# Fitting an antibody to a part greasy, part acidic surface

How do you hold on to a surface with two chemistries? Our site set a hydrophobic helical patch, where binding means displacing water, beside a stretch rich in carboxylates, which are costly to bury without a partner. It belonged to a DUF433 domain-containing protein from Halobacteria, and our binder was an antibody Fv.

Target sequence: MAEIVKTEGVLGGKARLDGRRIAVLDIAERVLDHGRTPEHVVDQLDITLAEVYAALAYYYEHIDEMNAARERRRERDEQLRRESKAPETIEQ

Starting design: VH: EVQLVESGAEVKKPGASVKVSCKASGYTFTTYYMHWVRQAPGQRLEWMGWILPVFGFTKYSQKFQDRVTITRDTSASTAYMELSSLRSEDTAIYYCARQSYSESSSSSGGYVDFIAYWGQGTLVTVSS VL: QSALTQPASVSGSPGQSITISCTGTSSDVGNLNYVSWFQQHPGKAPKLMLYDVSKRPSGVSSRFSGSKSGNTASLTISGLQAEDEADYYCSSYGNDYPGVFGGGTKLTVL

Backbone model:
Amino acid sequence: MAEIVKTEGVLGGKARLDGRRIAVLDIAERVLDHGRTPEHVVDQLDITLAEVYAALAYYYEHIDEMNAARERRRERDEQLRRESKAPETIEQ
Amino acid sequence: EVQLVESGAEVKKPGASVKVSCKASGYTFTTYYMHWVRQAPGQRLEWMGWILPVFGFTKYSQKFQDRVTITRDTSASTAYMELSSLRSEDTAIYYCARQSYSESSSSSGGYVDFIAYWGQGTLVTVSS
Amino acid sequence: QSALTQPASVSGSPGQSITISCTGTSSDVGNLNYVSWFQQHPGKAPKLMLYDVSKRPSGVSSRFSGSKSGNTASLTISGLQAEDEADYYCSSYGNDYPGVFGGGTKLTVL
């Protein structure tokens, strides 16, 4: 059975698939933001359709948590860019 | 085999609404994005929006977002597109189209999404 | 909304080869890595001719080929035949944008 869990010390305690290091938001962004069909995500991440659906159901049932997680991800990405510590690709 | 069968042609007056259906068969209806695309006479293909039927997730093009509603009935394997406040410029053939995916040409196991299967089209005529 | 540019028309004679271009003008469509091509005869639904730049679905003639260079994808039709006369559309998916179509190209076979 596909379950969503939070574990201190795994992915910073983010909601994730039980038995994997794949966050709910990682699945939700692929399907909802990038328009990848669930079957594509199954093949891409080597997970089950039940796991994709469990992640999406969790996303919908926990919108406030997911919005907060999206905002933290956005802030972290912006901080990394401001600090200029990673080489930037020239490709645009 | 994948088949998409759309509802019959419609004639509407300006200001009315139209709802076109698309009945799917030959695959698991809930797990693939369904697109709606229209084409006015002599004009280009124009993407209107899509739905992921399992949860009813939709996205609409900016042009249509105030007037289009895409829905589905999973028990009937049917998607619907409703366009409101019709104008003569909305006279067009309306297509449903199913998204597919396939392994990319890369041997690394990457995948690509694309529109693969189309309904036969539904002519909607808006005239006063 | 369209970020894909195609020529309005192209023409060729039977037996010749022609190429139809599709140029991305926005990062929303990426580098055209997911380009598809559709053929549409008058009064008919579009038909998928190529996906993933160059892959042919079953039943599509090897006369149809595709390529990409930079932000431009190309559909090449060799050995032109009368039935190739149709409208041709490119389409692409980007990370930030679901399916989008180019403006279409009318192919006339002289």

Numbering ran sequentially along each chain. Every structure and every change in binding you will see came from computation, with nothing measured.

At the outset, heavy-chain CDR-H2 covered target L32, Y53, L56, A57 and Y60, while CDR-H3 lay along target T37, E39, H40, D43 and Q44. Each mutant was made from the best design up to that point, the working design, and compared with it.

## Heavy-chain F55N and light-chain G94S

The heavy-chain F55N, light-chain G94S mutant was expected to bind less tightly than the starting design. F55 had rested against target Y53, L56, A57 and Y60, whereas G94 only grazed target H34. No reliable pose emerged. An amide probably made a poor cover for that greasy patch, though the serine may have contributed.

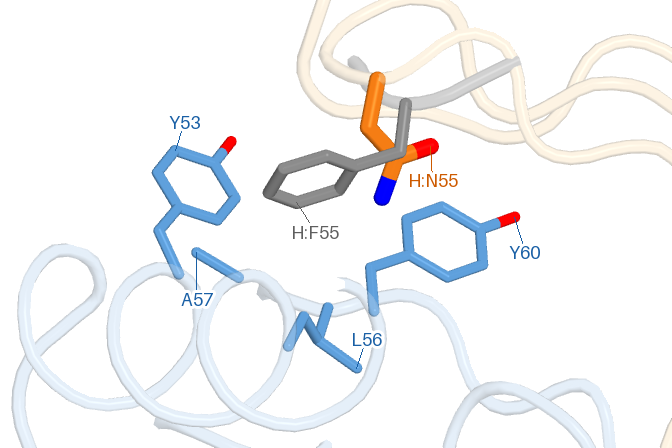
Heavy-chain F55N overlaid on the earlier pose, with the old side chain gray, the new one orange and target Y53, L56, A57 and Y60 blue. Here and below, any dashes link polar atoms that lie close in one sampled model; the text follows the consensus of the predictions, so the two can differ.

## Heavy-chain Y111W and light-chain G94Y

Heavy-chain Y111W with light-chain G94Y was predicted to hurt binding. Y111, in CDR-H3, had lain against target H40, D43 and Q44. Both mutations added bulk, so crowding was plausible, but the complex was too uncertain to show it.

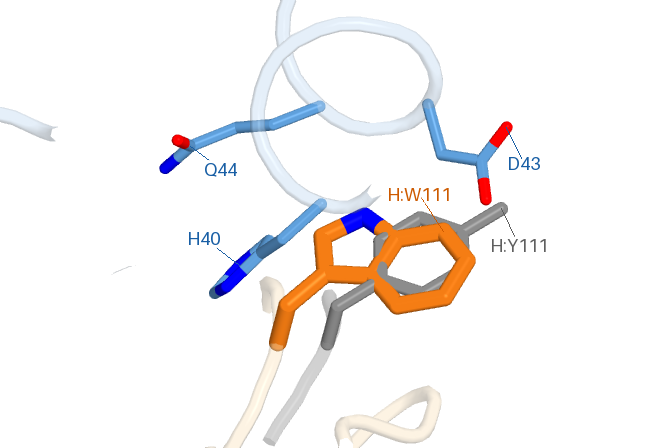
Heavy-chain Y111W beside target H40, D43 and Q44.

## Heavy-chain Y33H and light-chain Y97F

Following heavy-chain Y33H and light-chain Y97F, predicted binding was far better. In CDR-H1, the smaller histidine kept the tyrosine's hydrogen bond to the target V31 backbone while giving up its packing against target G35 and R36. In CDR-L3, where Y97 had made no lasting contact, F97 formed a backbone-to-backbone hydrogen bond with target H34.

Notice that this bond used no side-chain atoms, which suggested that the binder had resettled. Indeed, heavy-chain W50 shifted from target G35 to L32, and heavy-chain T31 traded its bond to target T37 for contact with Y53. We could not divide the credit, and both mutations entered the working design.

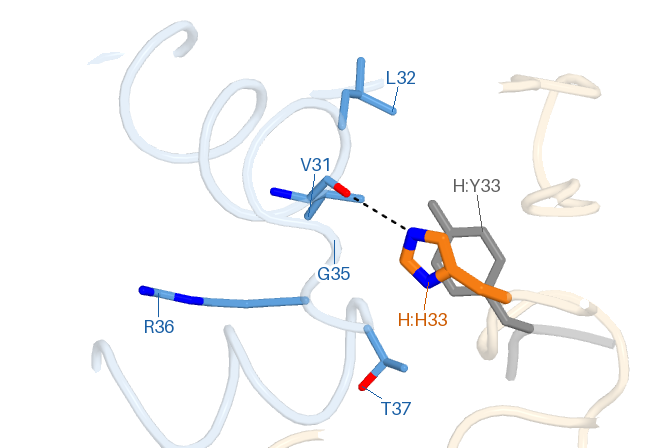
Heavy-chain Y33H among target V31, L32, G35, R36 and T37.

## Heavy-chain Y32S/K59M

Modeling suggested that heavy-chain Y32S/K59M lost affinity. Y32 had hydrogen-bonded to target E39, and serine, presumably too short, made no stable contact. Lysine and methionine at position 59 both just brushed target L32 and D33, leaving the lost bond as the likelier cause.

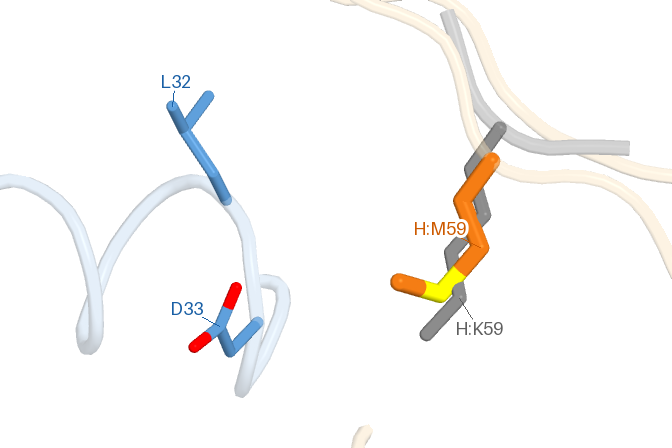
Heavy-chain K59M near target L32 and D33.

## Heavy-chain H33R/F57I

For heavy-chain H33R/F57I, the computed result was a large drop in binding. The mutant had no trustworthy pose. Arginine may have been too long to reproduce the bond from H33 to the target V31 backbone, and isoleucine lacked the broad ring that F57 had spread over target L32, L56, Y59 and Y60.

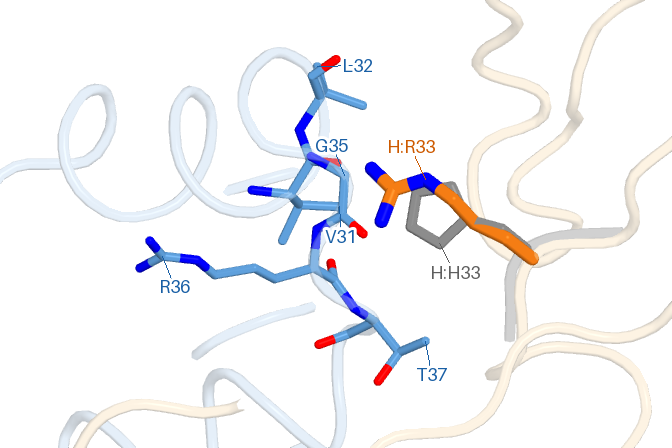
Heavy-chain H33R overlaid on the earlier pose, with target V31, L32, G35, R36 and T37.

## Heavy-chain Y111R

The heavy-chain Y111R mutant was expected to bind more tightly than the working design. Arginine kept the tyrosine's contacts with target H40, D43 and Q44 and added a hydrogen bond to the D43 backbone. Nearby, heavy-chain Y101 and D113 gained contacts with target T37, although heavy-chain E103 came close to the like charge of target D43.

A flexible, positive side chain plausibly suited this acidic helix, even without a salt bridge. This single mutation earned its own credit and was carried forward.

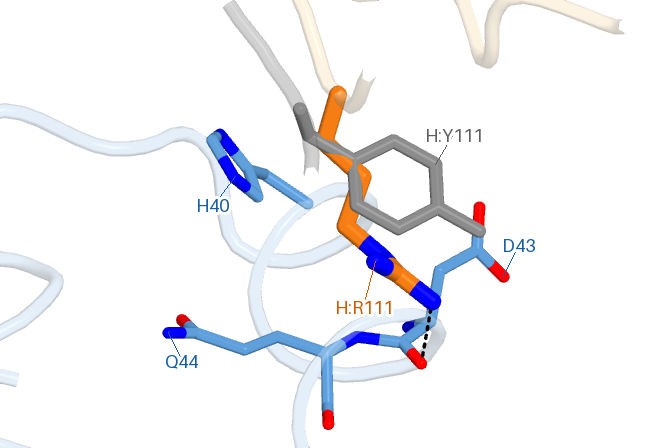
Heavy-chain Y111R beside target H40, D43 and Q44.

## Heavy-chain F55L/Y101R

Heavy-chain F55L/Y101R was predicted to hurt binding badly. Y101 had stretched across target T37, E39, H40 and D43, hydrogen-bonding to the last, while F55 covered target L56, A57 and Y60. With both rings gone, the binder could not be placed reliably. Apparently, keeping one position greasy and making the other positive was not enough.

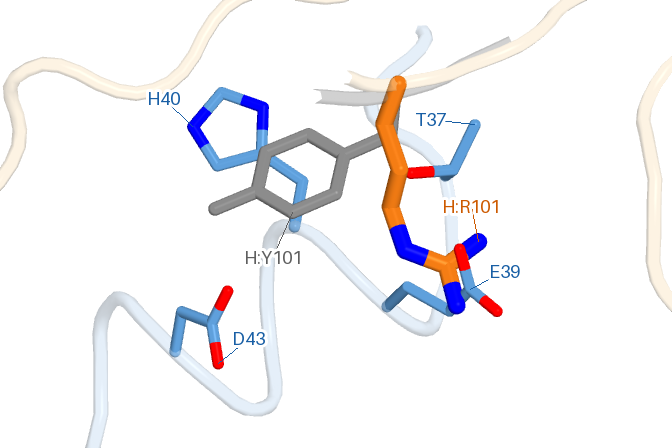
Heavy-chain Y101R overlaid on the earlier pose, with target T37, E39, H40 and D43.

## Heavy-chain Y32R/D113W

After heavy-chain Y32R/D113W, modeled binding was far worse. Y32 had both touched and hydrogen-bonded to target E39, and D113, in CDR-H3, had bonded to target T37 and H40. The new pose was unresolved, but a bulky indole seemed unlikely to replace a small carboxylate accepting hydrogen bonds.

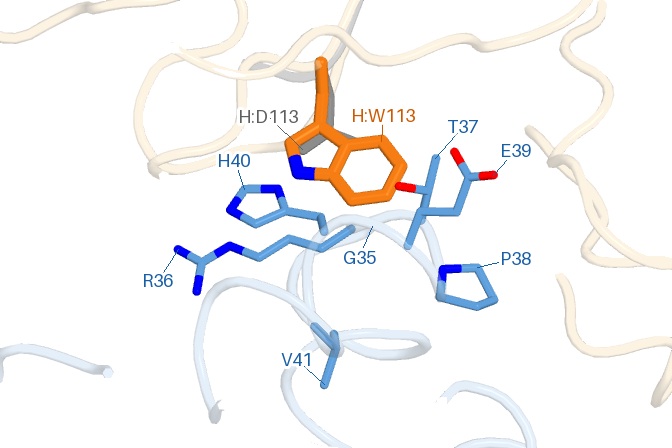
Heavy-chain D113W overlaid on the earlier pose, with target residues G35 through V41.

## Heavy-chain Y32R/Y101R

Modeling suggested that heavy-chain Y32R/Y101R lost much of its affinity. You might have expected arginines to welcome target E39 and D43, the hydrogen-bond partners of these tyrosines. Yet no convincing complex formed, so the shape of the rings probably mattered more than complementary charge.

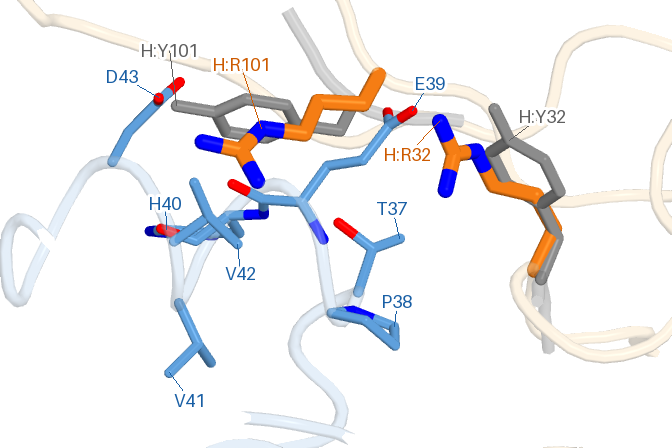
Heavy-chain Y32R/Y101R overlaid on the earlier pose, with target residues T37 through D43.

## Heavy-chain V54F and light-chain F97Y

Heavy-chain V54F with light-chain F97Y gave a steep fall in computed binding. V54 had touched target Y53, and F97 had bonded through its backbone to target H34. Without a dependable pose, we could not tell whether the larger ring at 54 or the restored hydroxyl at 97 was responsible.

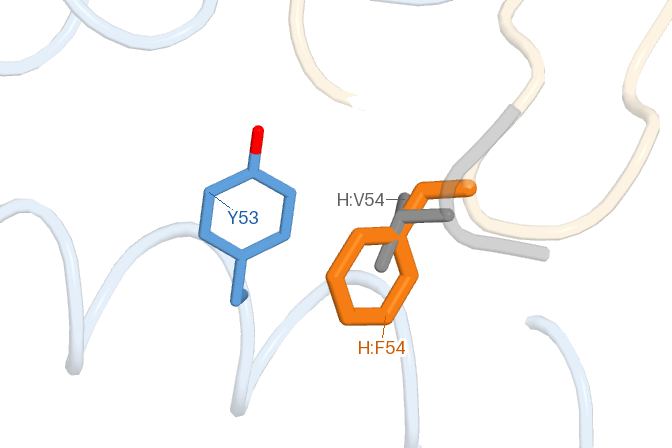
Heavy-chain V54F beside target Y53.

## Heavy-chain F57Y/Y101H

The heavy-chain F57Y/Y101H mutant was expected to bind far less tightly. Both positions stayed aromatic, yet the binding mode became uncertain. A hydroxyl at 57 may have been unwelcome beside target L32 and L56, or histidine too short to inherit the bond from Y101 to target D43.

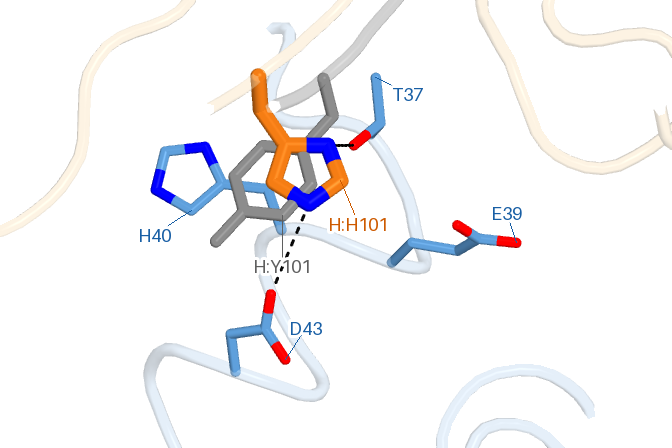
Heavy-chain Y101H beside target T37, E39, H40 and D43.

## Heavy-chain H33W

Heavy-chain H33W alone was predicted to weaken binding greatly. Tryptophan actually touched more of the target, meeting V31, L32, G35 and T37 and bonding to the R36 backbone, and heavy-chain R111 gained a salt bridge to target D43.

But the bond to the target V31 backbone vanished, and CDR-H2 paid as well: W50 left target L32, F55 left target Y60, and K59 lost a bond to the target D33 backbone. I would infer that a large residue here pushed its neighbors out of register.

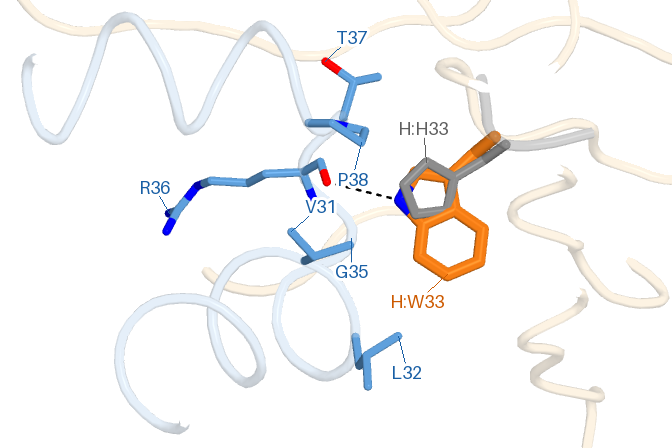
Heavy-chain H33W among target V31, L32 and G35 through P38.

## Heavy-chain L52F/Y101F

With heavy-chain L52F/Y101F, predicted binding was far poorer. L52 had only skimmed the target, whereas F52 pressed against its V31, P38, Y53 and L56. F101, lacking the hydroxyl, kept target T37 and E39 but lost H40 and D43. Heavy-chain Y32 also let go of target E39, and F57 of target L56. The new packing apparently could not repay these losses, whichever mutation caused them.

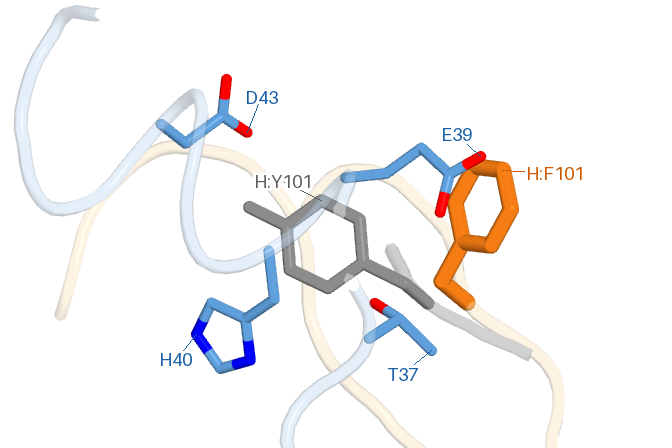
Heavy-chain Y101F beside target T37, E39, H40 and D43.

## Heavy-chain F55D

Modeling suggested that heavy-chain F55D sharply reduced affinity. Here the position was tested alone, and no credible pose survived. The likely reason was that aspartate removed the ring covering target L56, A57 and Y60 and offered that nonpolar surface a charge that prefers water.

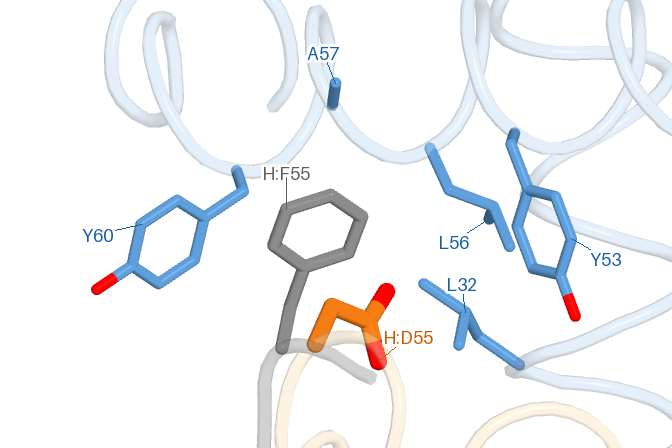
Heavy-chain F55D overlaid on the earlier pose, with target L32, Y53, L56, A57 and Y60.

## Heavy-chain W50V/F55I

For heavy-chain W50V/F55I, the calculation returned a large loss of binding. W50 had leaned on target L32, with F55 on the adjoining patch. The replacements were hydrophobic, but the binder found no clear placement, perhaps because short, branched side chains could not fill the space left by the rings.

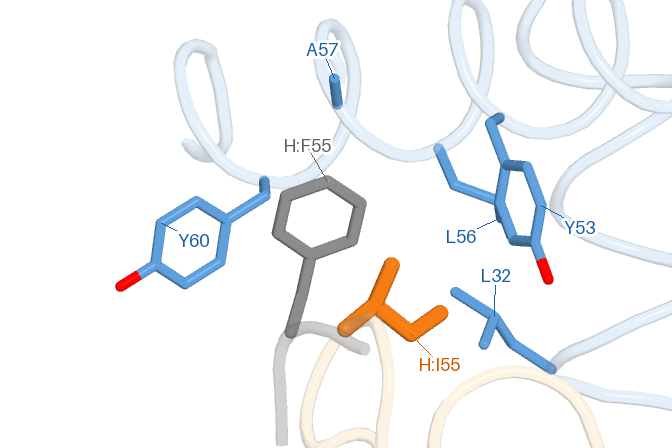
Heavy-chain F55I overlaid on the earlier pose, with target L32, Y53, L56, A57 and Y60.

## Heavy-chain T31I/E103R

The heavy-chain T31I/E103R mutant was expected to bind more tightly than the working design. Isoleucine kept threonine's contact with target Y53 while presenting a greasier surface. E103 had sat near the like charge of target D43, and R103 merely grazed that residue, so relief of repulsion was a plausible contribution.

Heavy-chain R111 lost its bond to the target D43 backbone, which was therefore apparently dispensable. Neither mutation was tested alone, and both joined the working design.

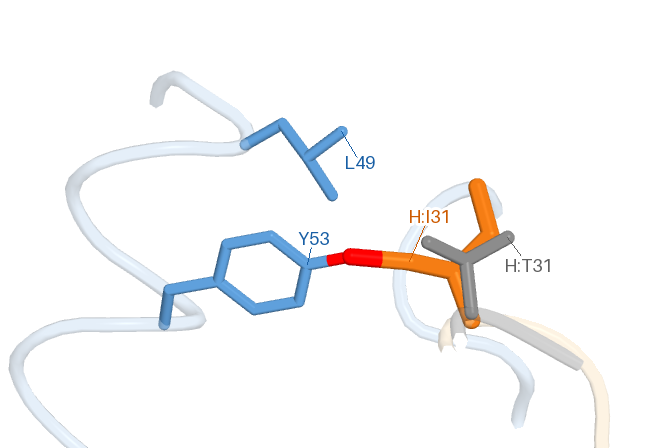
Heavy-chain T31I near target L49 and Y53.

## Heavy-chain W50I/V54R

Heavy-chain W50I/V54R was predicted to damage binding severely. It removed the indole from target L32 and put a charge where valine had lightly touched target Y53. Either could have disturbed the hydrophobic patch, and the modeled complex was too doubtful to say which.

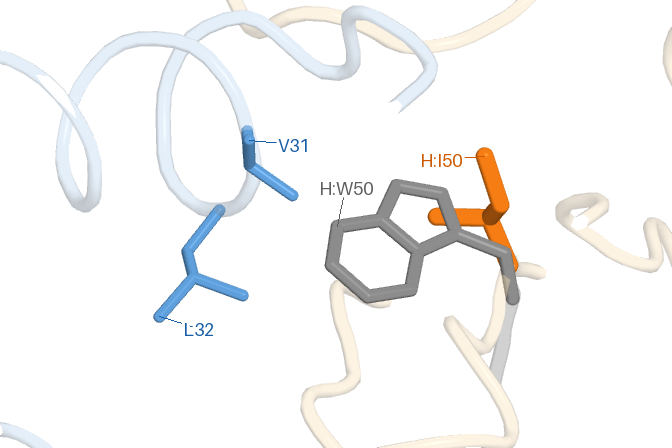
Heavy-chain W50I overlaid on the earlier pose, with target V31 and L32.

## Heavy-chain Y101M/R111I

Following heavy-chain Y101M/R111I, computed binding was much weaker. Methionine retained only target E39 from the tyrosine's broad footprint, losing the hydrogen bond to D43. Isoleucine touched target H40 and D43, where arginine had touched H40 and Q44. Nonpolar side chains probably left this acidic helix short of partners.

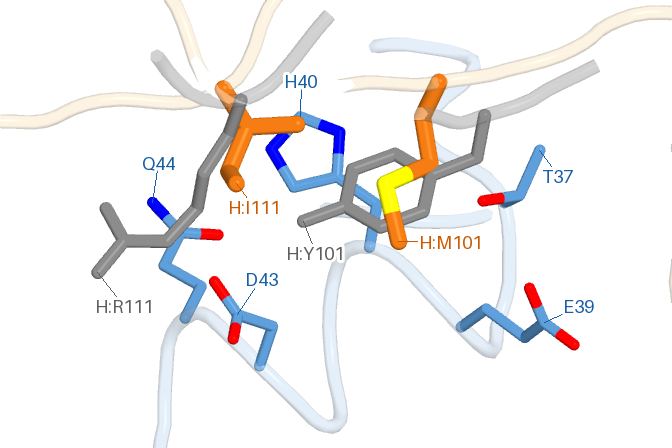
Heavy-chain Y101M/R111I beside target T37, E39, H40, D43 and Q44.

## What this target wanted

The best design carried heavy-chain T31I/Y33H/E103R/Y111R and light-chain Y97F. Its interface was modeled with confidence, and its predicted binding was far better than at the start.

Final design: VH: EVQLVESGAEVKKPGASVKVSCKASGYTFTIYHMHWVRQAPGQRLEWMGWILPVFGFTKYSQKFQDRVTITRDTSASTAYMELSSLRSEDTAIYYCARQSYSRSSSSSGGRVDFIAYWGQGTLVTVSS VL: QSALTQPASVSGSPGQSITISCTGTSSDVGNLNYVSWFQQHPGKAPKLMLYDVSKRPSGVSSRFSGSKSGNTASLTISGLQAEDEADYYCSSYGNDFPGVFGGGTKLTVL

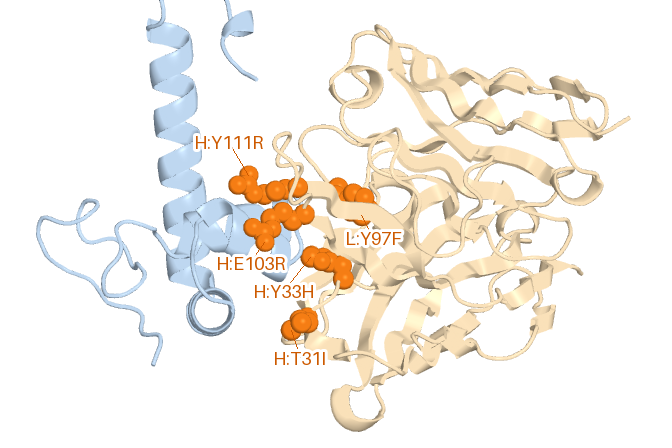
The final complex, with the target pale blue, the binder pale orange and side chains that differ from the start shown as orange spheres.

So what should you take home? Over target L32, L56, A57, Y59 and Y60, the predictions favored large aromatics: heavy-chain W50, F55 and F57, with I31 against target Y53. At the target V31 backbone, they favored a compact hydrogen-bonding residue, heavy-chain H33. The light-chain contribution centered on target H34, held by D96 and the backbone of F97.

Along the acidic helix, they favored rings that also hydrogen-bond, heavy-chain Y32 to target E39 and Y101 to target D43, with the small carboxylate of heavy-chain D113 holding target T37 and H40. Positive charge suited heavy-chain 111, and perhaps 103.

They argued against negative charge on the greasy patch, shrinking its aromatic cover, enlarging heavy-chain 33, and trading those tyrosines for arginine merely because the target was acidic. Much of that evidence came from paired mutations, so the clearest lessons were those at heavy-chain 33, 55 and 111, each tested alone.